# Mutating an antibody Fv against the Cas2 endoribonuclease

The target is the CRISPR-associated endoribonuclease Cas2 from Negativicutes, possibly a single domain of it: MRLILMFDLPTNTSTDKKNYNTFKKHIVNLGFCMLQYSIYTRIVKNNDDADKYIHRLKYNIPPKGSIRLLKITEKQYSNMLILQGNITYSEQLLENINQIIDL

The starting binder is an antibody Fv: VH: DVKLQESGGGSVKLGGSLKLSCVVSGFTIEDYAISWVRQTPEKRLELVAVINIFPGSTYYPDNVKGRFTISRDNAENTLYLQMSSLKSEDTALYYCARGAEDDVAYAYWGQGTSVTVSS VL: DIQLTQSPASLAVSLGQRATISCRASQSFSESSSRWLHWYQHKPGQPPKLLIKYVDELASGVPARFSGSGSGTDFTLNIHPVEEEDTATYYCQHTDGQESTFGGGTKLEIK

A model of the two together, with the target as the first chain:
Amino acid sequence: MRLILMFDLPTNTSTDKKNYNTFKKHIVNLGFCMLQYSIYTRIVKNNDDADKYIHRLKYNIPPKGSIRLLKITEKQYSNMLILQGNITYSEQLLENINQIIDL
Amino acid sequence: DVKLQESGGGSVKLGGSLKLSCVVSGFTIEDYAISWVRQTPEKRLELVAVINIFPGSTYYPDNVKGRFTISRDNAENTLYLQMSSLKSEDTALYYCARGAEDDVAYAYWGQGTSVTVSS
Amino acid sequence: DIQLTQSPASLAVSLGQRATISCRASQSFSESSSRWLHWYQHKPGQPPKLLIKYVDELASGVPARFSGSGSGTDFTLNIHPVEEEDTATYYCQHTDGQESTFGGGTKLEIK
Repeated sequence: MRLILMFDLPTNTSTDKKNYNTFKKHIVNLGFCMLQYSIYTRIVKNNDDADKYIHRLKYNIPPKGSIRLLKITEKQYSNMLILQGNITYSEQLLENINQIIDL
Repeated sequence: DVKLQESGGGSVKLGGSLKLSCVVSGFTIEDYAISWVRQTPEKRLELVAVINIFPGSTYYPDNVKGRFTISRDNAENTLYLQMSSLKSEDTALYYCARGAEDDVAYAYWGQGTSVTVSS
Repeated sequence: DIQLTQSPASLAVSLGQRATISCRASQSFSESSSRWLHWYQHKPGQPPKLLIKYVDELASGVPARFSGSGSGTDFTLNIHPVEEEDTATYYCQHTDGQESTFGGGTKLEIK
């Protein structure tokens, strides 16, 4: 199972910029990796594990902006179409681990 | 080691004000959400206030909203609870508490500071 | 608002036996928050101590004789075997990141 975290946070004021950087640091500390700008992912074991990370995120929500979280299966993630560009370094490492497990 | 130490408790009259402090060590206060939790004379535990890692982001339950203010001084590693318009139901032992590893379950607690509101 | 009702309010258990403490929610939590229930031990003269996170996950340094279970609106803390040092009041807590509710507490005494 994989969490997809998507956000749009304001950066107009010095406080907004500080909150933006604090939120990025926070989600990286929770083990999220950047897929694209403002889109982060994390592998979780199951729905119960996903709910622990949702809880940790809700504890520290910035006061402004939009933050969305989607829970998907690993099959749904692996079926993602890359219409332009390549997989990220983080995706490449996780793909190698999944190939080992499937052996 | 993570440590939290409350102070500033005491006796105060109805409608009075009091400021509690929580000095922390072993972590940077601005990197964690920190809460005030109180134990009433009836031995009930109640959340009083939360300040999270974002500047100005606070939460208060309805029974204290507008009367209590949580704040922090990052330079002094100190959390504050400014209490005003105190009521008899605010009589309690006040703790500051923090989660472990950005966890929301309170793994670290202070020893508490006692507040008594009398008529 | 969701209330947490603990039962019994107090119990006395013989050394080495099983203590069972119940925590019931007045209504169902949301699907994503249904496991955001934690257990604390509070001994006189000490701060509360975290025992169980997320219904059934032992906190660091907590002995395996403590266990948690439950789902929906009904949650349980078990202590087996009960030891003399377990004399305390036990609280359940649910939080959704902003709101937090504690149970009324269950006082455990060792006979």

All structures and binding outcomes here are computed predictions, not measurements. Numbering is sequential along each chain. Binder residues are labelled heavy or light, and the rest belong to the target.

The site is mostly helical. Heavy CDR-H2 lies across target N19, T22, F23 and H26 and the loop from N60 to P63. Heavy A33 and V104 meet target Y59, while heavy D103 pairs with target R56. The light chain covers the helical stretch from target D48 to K58.

Each round mutates the running best. Mutations are carried forward only if the variant is predicted to bind better.

## Round 1: heavy P55A

Heavy P55, in CDR-H2, only grazes target N19. The predicted consequence of P55A is greatly strengthened binding, and the variant becomes the running best.

The alanine's backbone hydrogen-bonds to target N19, and heavy S57 gains a bond to the backbone of target I61, although heavy F54 leaves target P63. Proline lacks an amide hydrogen and restricts the backbone, so removing it probably lets the loop make these bonds.

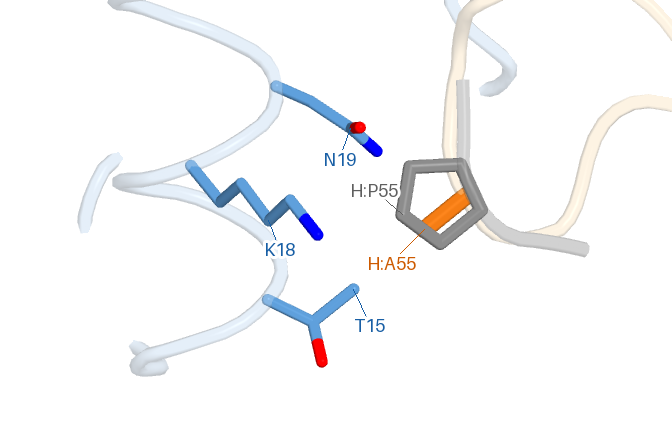
Heavy P55A beside target T15, K18 and N19, with the old side chain gray, the new one orange and target residues blue. Each close-up shows one of several predicted models, with close polar atoms joined by dashes; the discussion ignores those that don't recur across predictions.

## Round 2: heavy F54L, A55V and G56K

Heavy F54 nestles among target N19, T22, F23 and N60 to P62. Heavy A55 bonds to target N19, and heavy G56 brushes target P63. With these three mutations, the binder's predicted hold loosens sharply.

No reliable complex emerges. Leucine may fill the phenylalanine's niche poorly, but the mutations cannot be separated here.

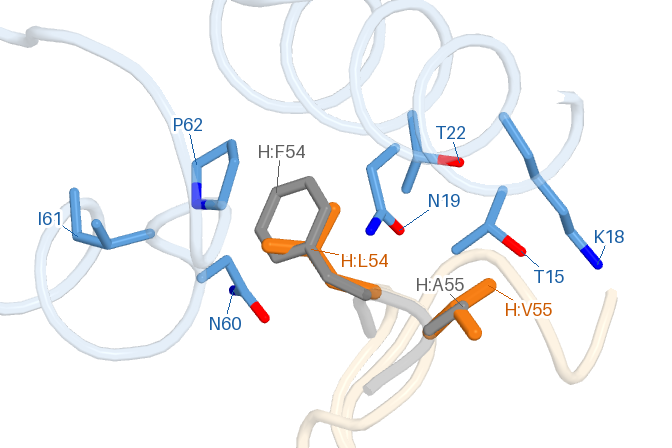
Heavy F54L and A55V with target T15, K18, N19, T22, N60, I61 and P62.

## Round 3: light R35Y

Light R35, in CDR-L1, forms a salt bridge with target D48. The R35Y variant's predicted affinity sinks below that of the running best.

Tyrosine still rests against target D48, but a neutral ring cannot complement the acid's charge, which likely explains the loss.

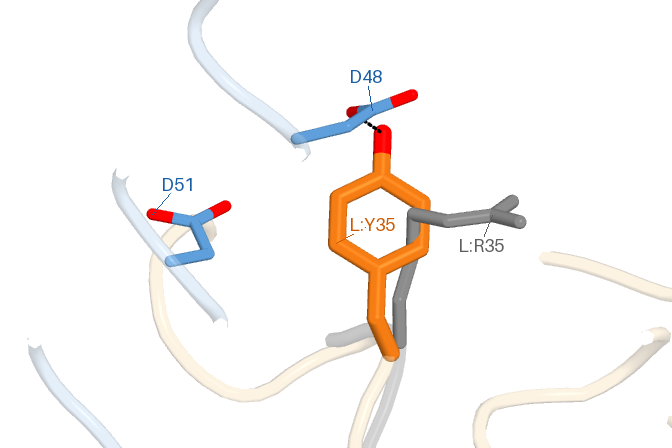
Light R35Y near target D48 and D51.

## Round 4: heavy I53Q, A55T and Y106D

Heavy I53 lies against target T22, H26 and N60, bonding to N60 through its backbone. Heavy A55 bonds to target N19, and heavy Y106, in CDR-H3, skims target Y59. In this model, the mutations appear to leave the binder much worse at binding the target.

Its placement becomes uncertain. A polar glutamine may suit the isoleucine's seat badly, though either other mutation could contribute.

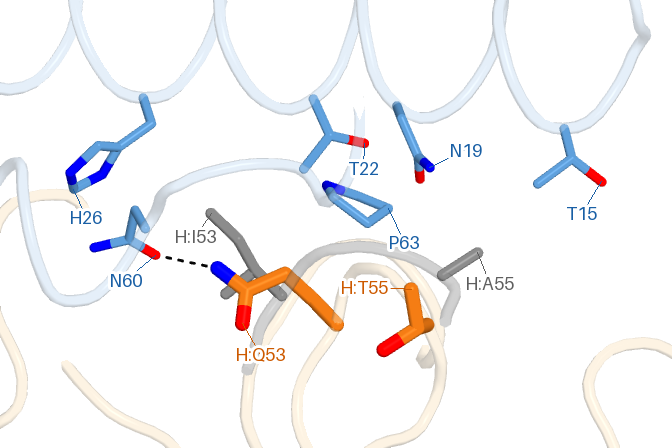
Heavy I53Q and A55T with target T15, N19, T22, H26, N60 and P63.

## Round 5: heavy N52V and F54R, light Q98M

Heavy N52 touches target N60 and bonds to the backbone of target I61. Heavy F54 fills its niche alongside, and light Q98, in CDR-L3, leans on target Y59. The variant's computed affinity is far lower than that of the running best.

The binder finds no dependable position. Valine has no hydrogen-bonding side chain and arginine brings charge to a largely nonpolar niche, but neither is tested alone.

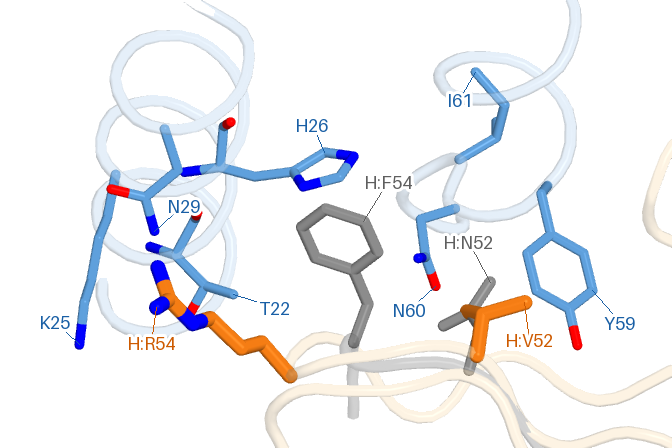
Heavy F54R and N52V, laid onto the earlier design's pose, with target T22, K25, H26, N29, Y59, N60 and I61.

## Round 6: heavy G56K

Heavy G56 makes only glancing contact with target P63. The predicted consequence of G56K alone is severely weakened binding.

The lysine finds no lasting partner, and heavy N52, A55 and S57 lose their hydrogen bonds to the target. New contacts, including a salt bridge from heavy D31 to target K25, do not compensate. Glycine may permit a loop shape that lysine disfavors, and this mutation could suffice to explain round 2.

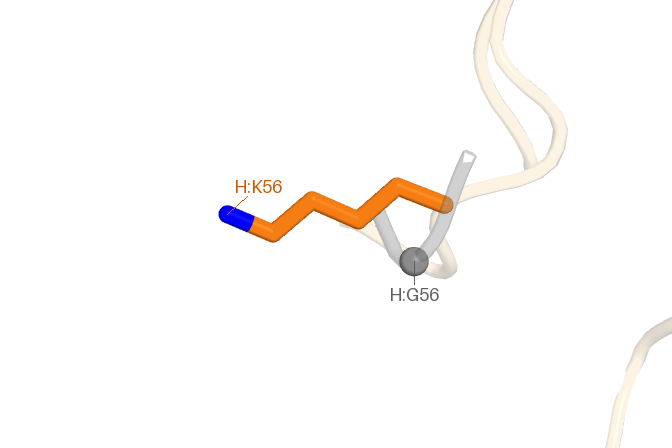
Heavy G56K, with the old binder laid onto the new pose and no target residue close enough to draw.

## Round 7: heavy I53H, light S32L and Q98V

Heavy I53 sits against target T22, H26 and N60. Light S32, in CDR-L1, grazes target D51 and I54, and light Q98 contacts target Y59. With these mutations, the modelled hold on the target loosens greatly.

No trustworthy pose results. Replacing heavy I53 with a polar residue recalls round 4, but the light mutations may share responsibility.

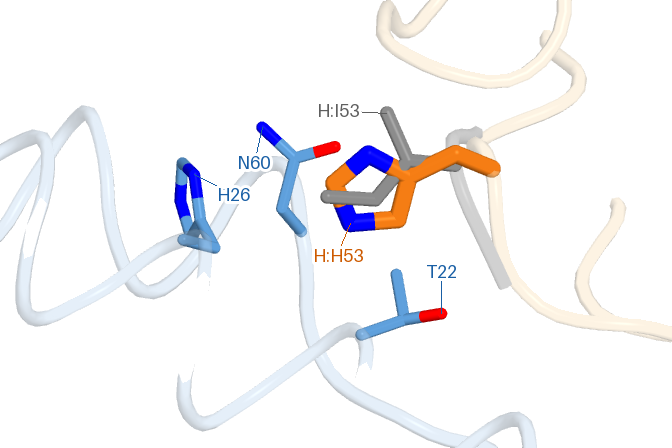
Heavy I53H with target T22, H26 and N60.

## Round 8: heavy A33V

Heavy A33, in CDR-H1, rests on target Y59. The A33V variant's affinity is expected to fall below that of the running best.

Valine touches the same tyrosine, so the contacts do not explain the decline. Its branched side chain may crowd a snug spot.

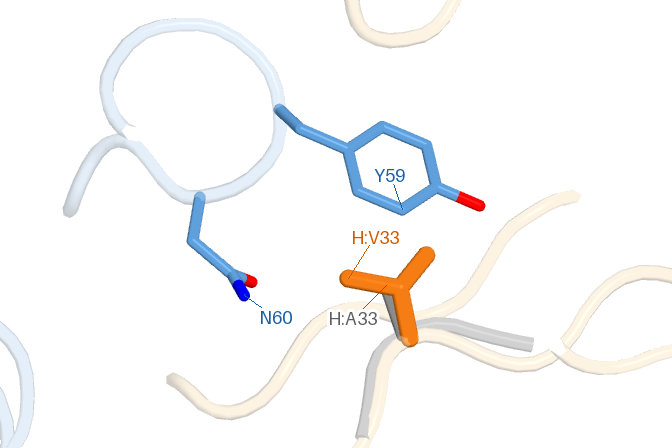
Heavy A33V beside target Y59 and N60.

## Round 9: heavy A55E, S57N and D102Y

Heavy A55 and S57 bond to target N19 and I61, respectively. Heavy D102, in CDR-H3, engages target R56 through packing, a backbone hydrogen bond and a salt bridge. In this model, the mutations leave the binder worse at binding the target.

The glutamate keeps the N19 bond, adding a hydrogen bond to target T15 and a salt bridge to target K18. The asparagine keeps the I61 bond. The tyrosine turns to target H26, N29 and L30, and abandoning target R56 may outweigh the gains, though this is not isolated.

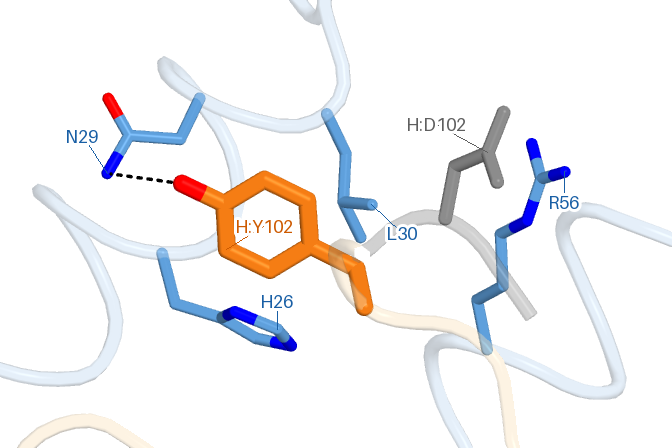
Heavy D102Y with target H26, N29, L30 and R56.

## Round 10: heavy I53A

Heavy I53 spans target T22, H26 and N60. The I53A variant's predicted affinity is far lower than that of the running best.

The complex can no longer be placed with confidence. Alanine retains a backbone capable of bonding to target N60, so the isoleucine's nonpolar bulk is probably what matters.

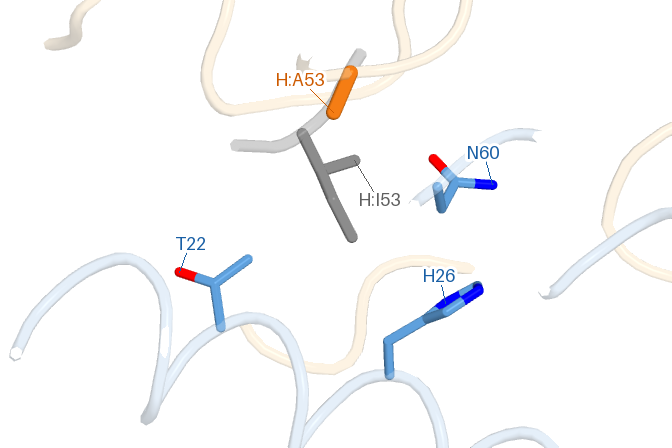
Heavy I53A with target T22, H26 and N60.

## Round 11: heavy S57N, A100E and A105G

Heavy S57 bonds to the backbone of target I61, whereas heavy A100 and A105, in CDR-H3, have no persistent target contact. The computed consequence of these mutations is weakened binding.

The asparagine keeps the bond and reaches target P63, while the other two positions remain unengaged. Heavy D102 stops packing against target R56. The contacts offer no clear cause, though added charge and flexibility might unsettle CDR-H3.

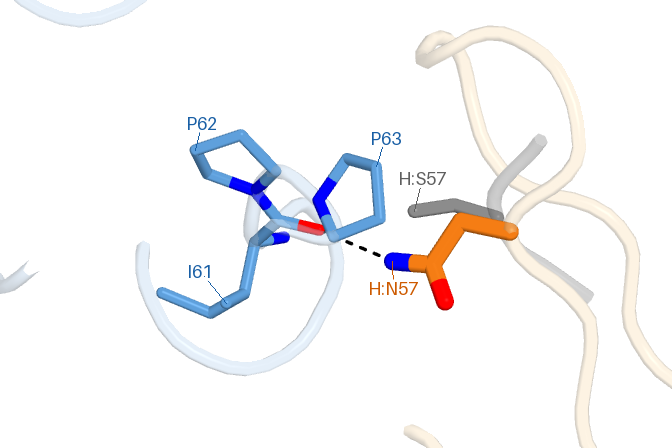
Heavy S57N with target I61, P62 and P63.

## Round 12: heavy I53L and S57T, light Y54H

Heavy I53 meets target T22, H26 and N60, and heavy S57 bonds to target I61. Light Y54, in CDR-L2, lies on target K52 and hydrogen-bonds to target H55. With these mutations, the predicted hold loosens drastically.

Although the mutations are fairly conservative, no convincing arrangement survives. Isoleucine's particular branching may matter, but the other two mutations prevent a firm conclusion.

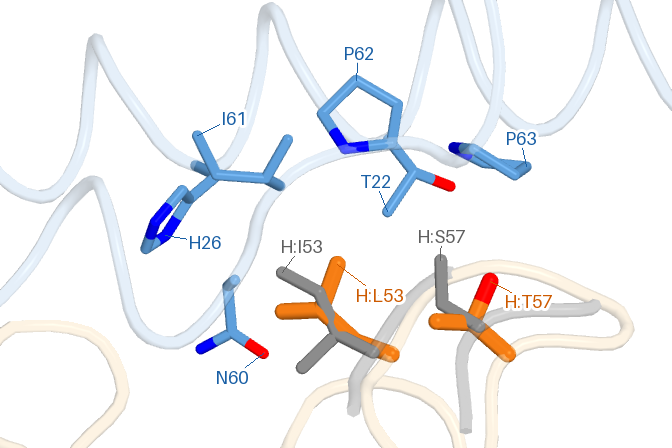
Heavy I53L and S57T with target T22, H26 and N60 to P63.

## Round 13: light W36F

Light W36, a framework residue, covers target D51, I54, H55 and K58 and bonds to the D51 backbone. The W36F variant's predicted affinity stays about level with that of the running best, so tryptophan is retained.

Phenylalanine loses the bond and lies against target D51, K52 and H55. Aromatic packing on this helix seems sufficient without the indole's hydrogen bond.

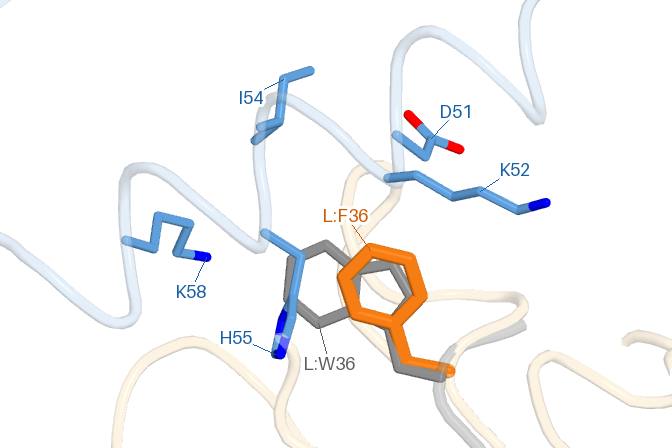
Light W36F with target D51, K52, I54, H55 and K58.

## Round 14: heavy N52E

Heavy N52 contacts target N60 and bonds to the backbone of target I61. In this model, N52E appears to leave the binder far worse at binding the target.

Glutamate still touches N60, but the bonds to I61 from both this position and heavy S57 disappear. A longer, charged side chain that cannot donate a hydrogen bond likely mismatches the target's backbone here.

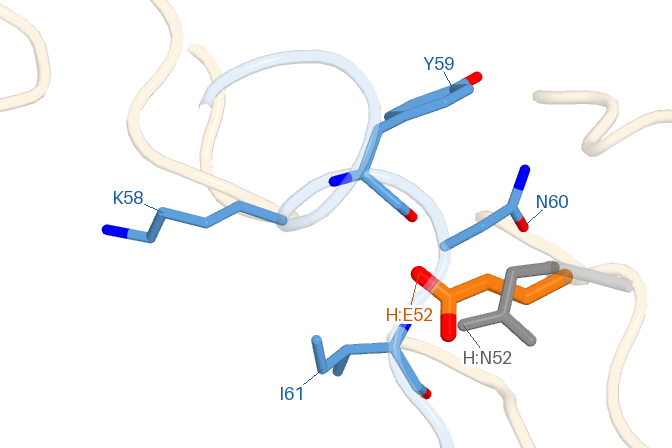
Heavy N52E with target K58, Y59, N60 and I61.

## Round 15: heavy A55P and Y106F, light Q98H

Heavy A55 bonds to target N19, while heavy Y106 skims target Y59 and light Q98 presses on it. The variant's modelled affinity is lower than that of the running best.

Restoring proline removes the N19 bond, consistent with round 1. Phenylalanine and histidine meet Y59 only faintly, so the loosened contact at light 98 may also count.

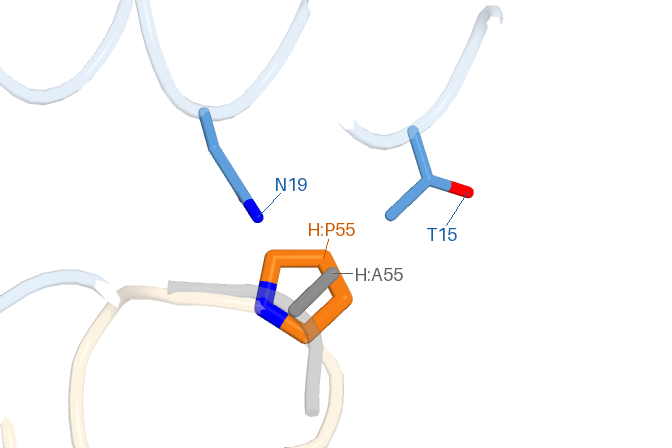
Heavy A55P near target T15 and N19.

## Round 16: heavy G56N

Heavy G56 lies at the edge of target P63. The predicted consequence of G56N is weakened binding.

Asparagine bonds to the backbone of target I61, but the binder shifts. Heavy E30 and D31 gain salt bridges to target K18 and K25, while heavy A33 leaves target Y59 and heavy N52 loses target N60 and I61. As with lysine, a side chain here seems to disturb the seating of CDR-H2.

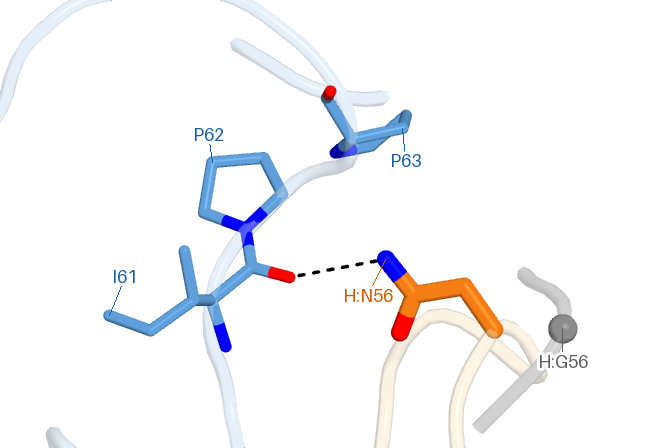
Heavy G56N, with the old binder laid onto the new pose, near target I61, P62 and P63.

## Round 17: heavy A55I

Heavy A55 holds target N19 through a backbone hydrogen bond. With A55I, the predicted hold tightens, and the variant becomes the running best.

Isoleucine preserves the bond and settles against target T15 and K18, although heavy D102 no longer packs against target R56. Covering the threonine and the lysine's aliphatic stem probably supplies the gain. Valine, threonine and glutamate were tried here only with other mutations, so their own effects remain unknown.

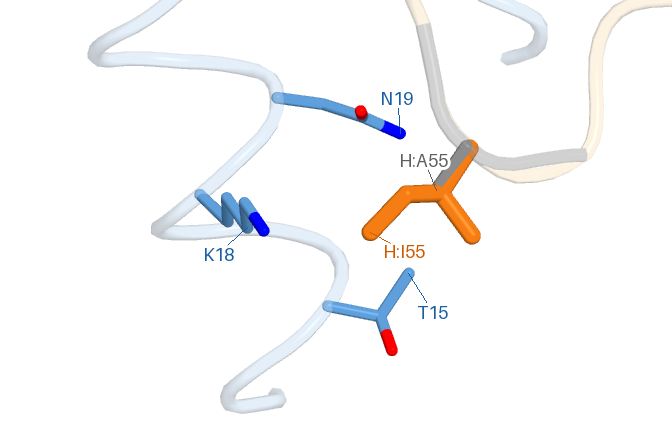
Heavy A55I with target T15, K18 and N19.

## Round 18: heavy V50L, light S32I and Q98M

Heavy V50, in CDR-H2, scarcely reaches target Y59, and light S32 grazes target D51. Light Q98 rests on Y59 and bonds to its backbone. The variant's predicted affinity rises above that of the running best, and all three mutations are kept.

Leucine now presses on Y59, whose backbone gains a bond from heavy N52. Methionine gives up glutamine's bond and only brushes target K58 and Y59, while isoleucine lightly touches target D51, I54, K58 and K71. Fuller packing around Y59 is a plausible cause, but no single mutation can be credited.

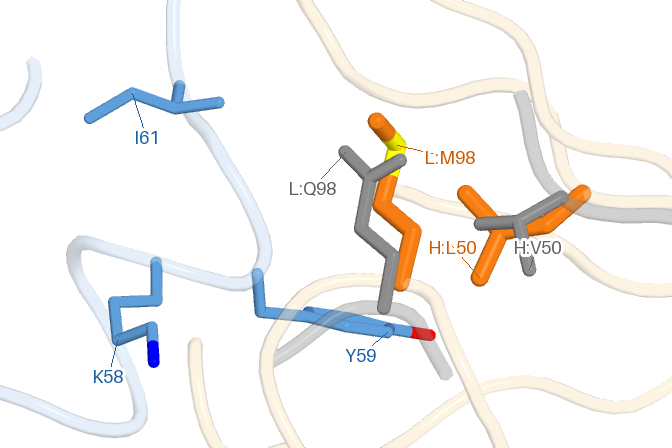
Light Q98M and heavy V50L with target K58, Y59 and I61.

## The best design and what the target favors

The best design overall carries heavy V50L and P55I with light S32I and Q98M. It forms a confidently modelled interface and is predicted to bind far better than the starting Fv.

Its sequence is: VH: DVKLQESGGGSVKLGGSLKLSCVVSGFTIEDYAISWVRQTPEKRLELVALINIFIGSTYYPDNVKGRFTISRDNAENTLYLQMSSLKSEDTALYYCARGAEDDVAYAYWGQGTSVTVSS VL: DIQLTQSPASLAVSLGQRATISCRASQSFSEISSRWLHWYQHKPGQPPKLLIKYVDELASGVPARFSGSGSGTDFTLNIHPVEEEDTATYYCQHTDGMESTFGGGTKLEIK

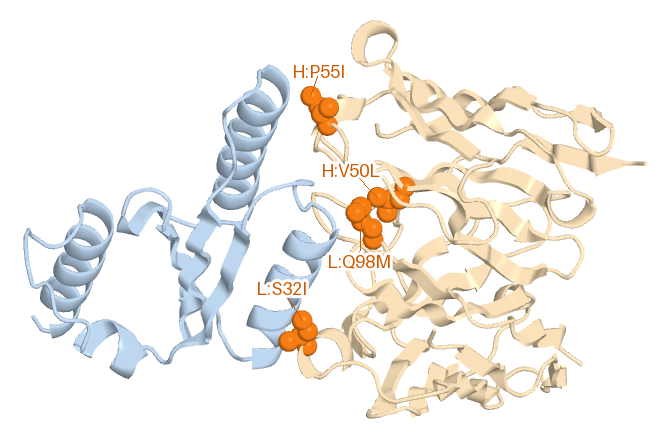
The final complex, with the target pale blue, the binder pale orange and side chains that differ from the start as orange spheres.

The predictions favor an interface built on heavy CDR-H2. Heavy 52 suits a short, neutral hydrogen-bond donor facing the target backbone at Y59 and I61. Heavy 53 suits isoleucine against target T22, H26 and N60, with phenylalanine beside it at heavy 54, although that ring was never replaced alone. Heavy 55 does best with a backbone able to bond to target N19 and a nonpolar side chain reaching target T15 and K18. Glycine is preferred at heavy 56.

Around target Y59, the predictions favor a small residue at heavy 33 and accommodate leucine at heavy 50. Light 36 accepts tryptophan or phenylalanine. Light 35 favors a positive charge opposite target D48, and the best design also pairs heavy D103, light E57 and light D96 with target R56, K52 and K58, respectively.

The changes to avoid, by these predictions, are glutamate at heavy 52, a shortened heavy 53, proline at heavy 55, added bulk at heavy 33 or 56, and loss of the charge at light 35. New contacts seem to help little when they displace the hydrogen bonds that seat CDR-H2.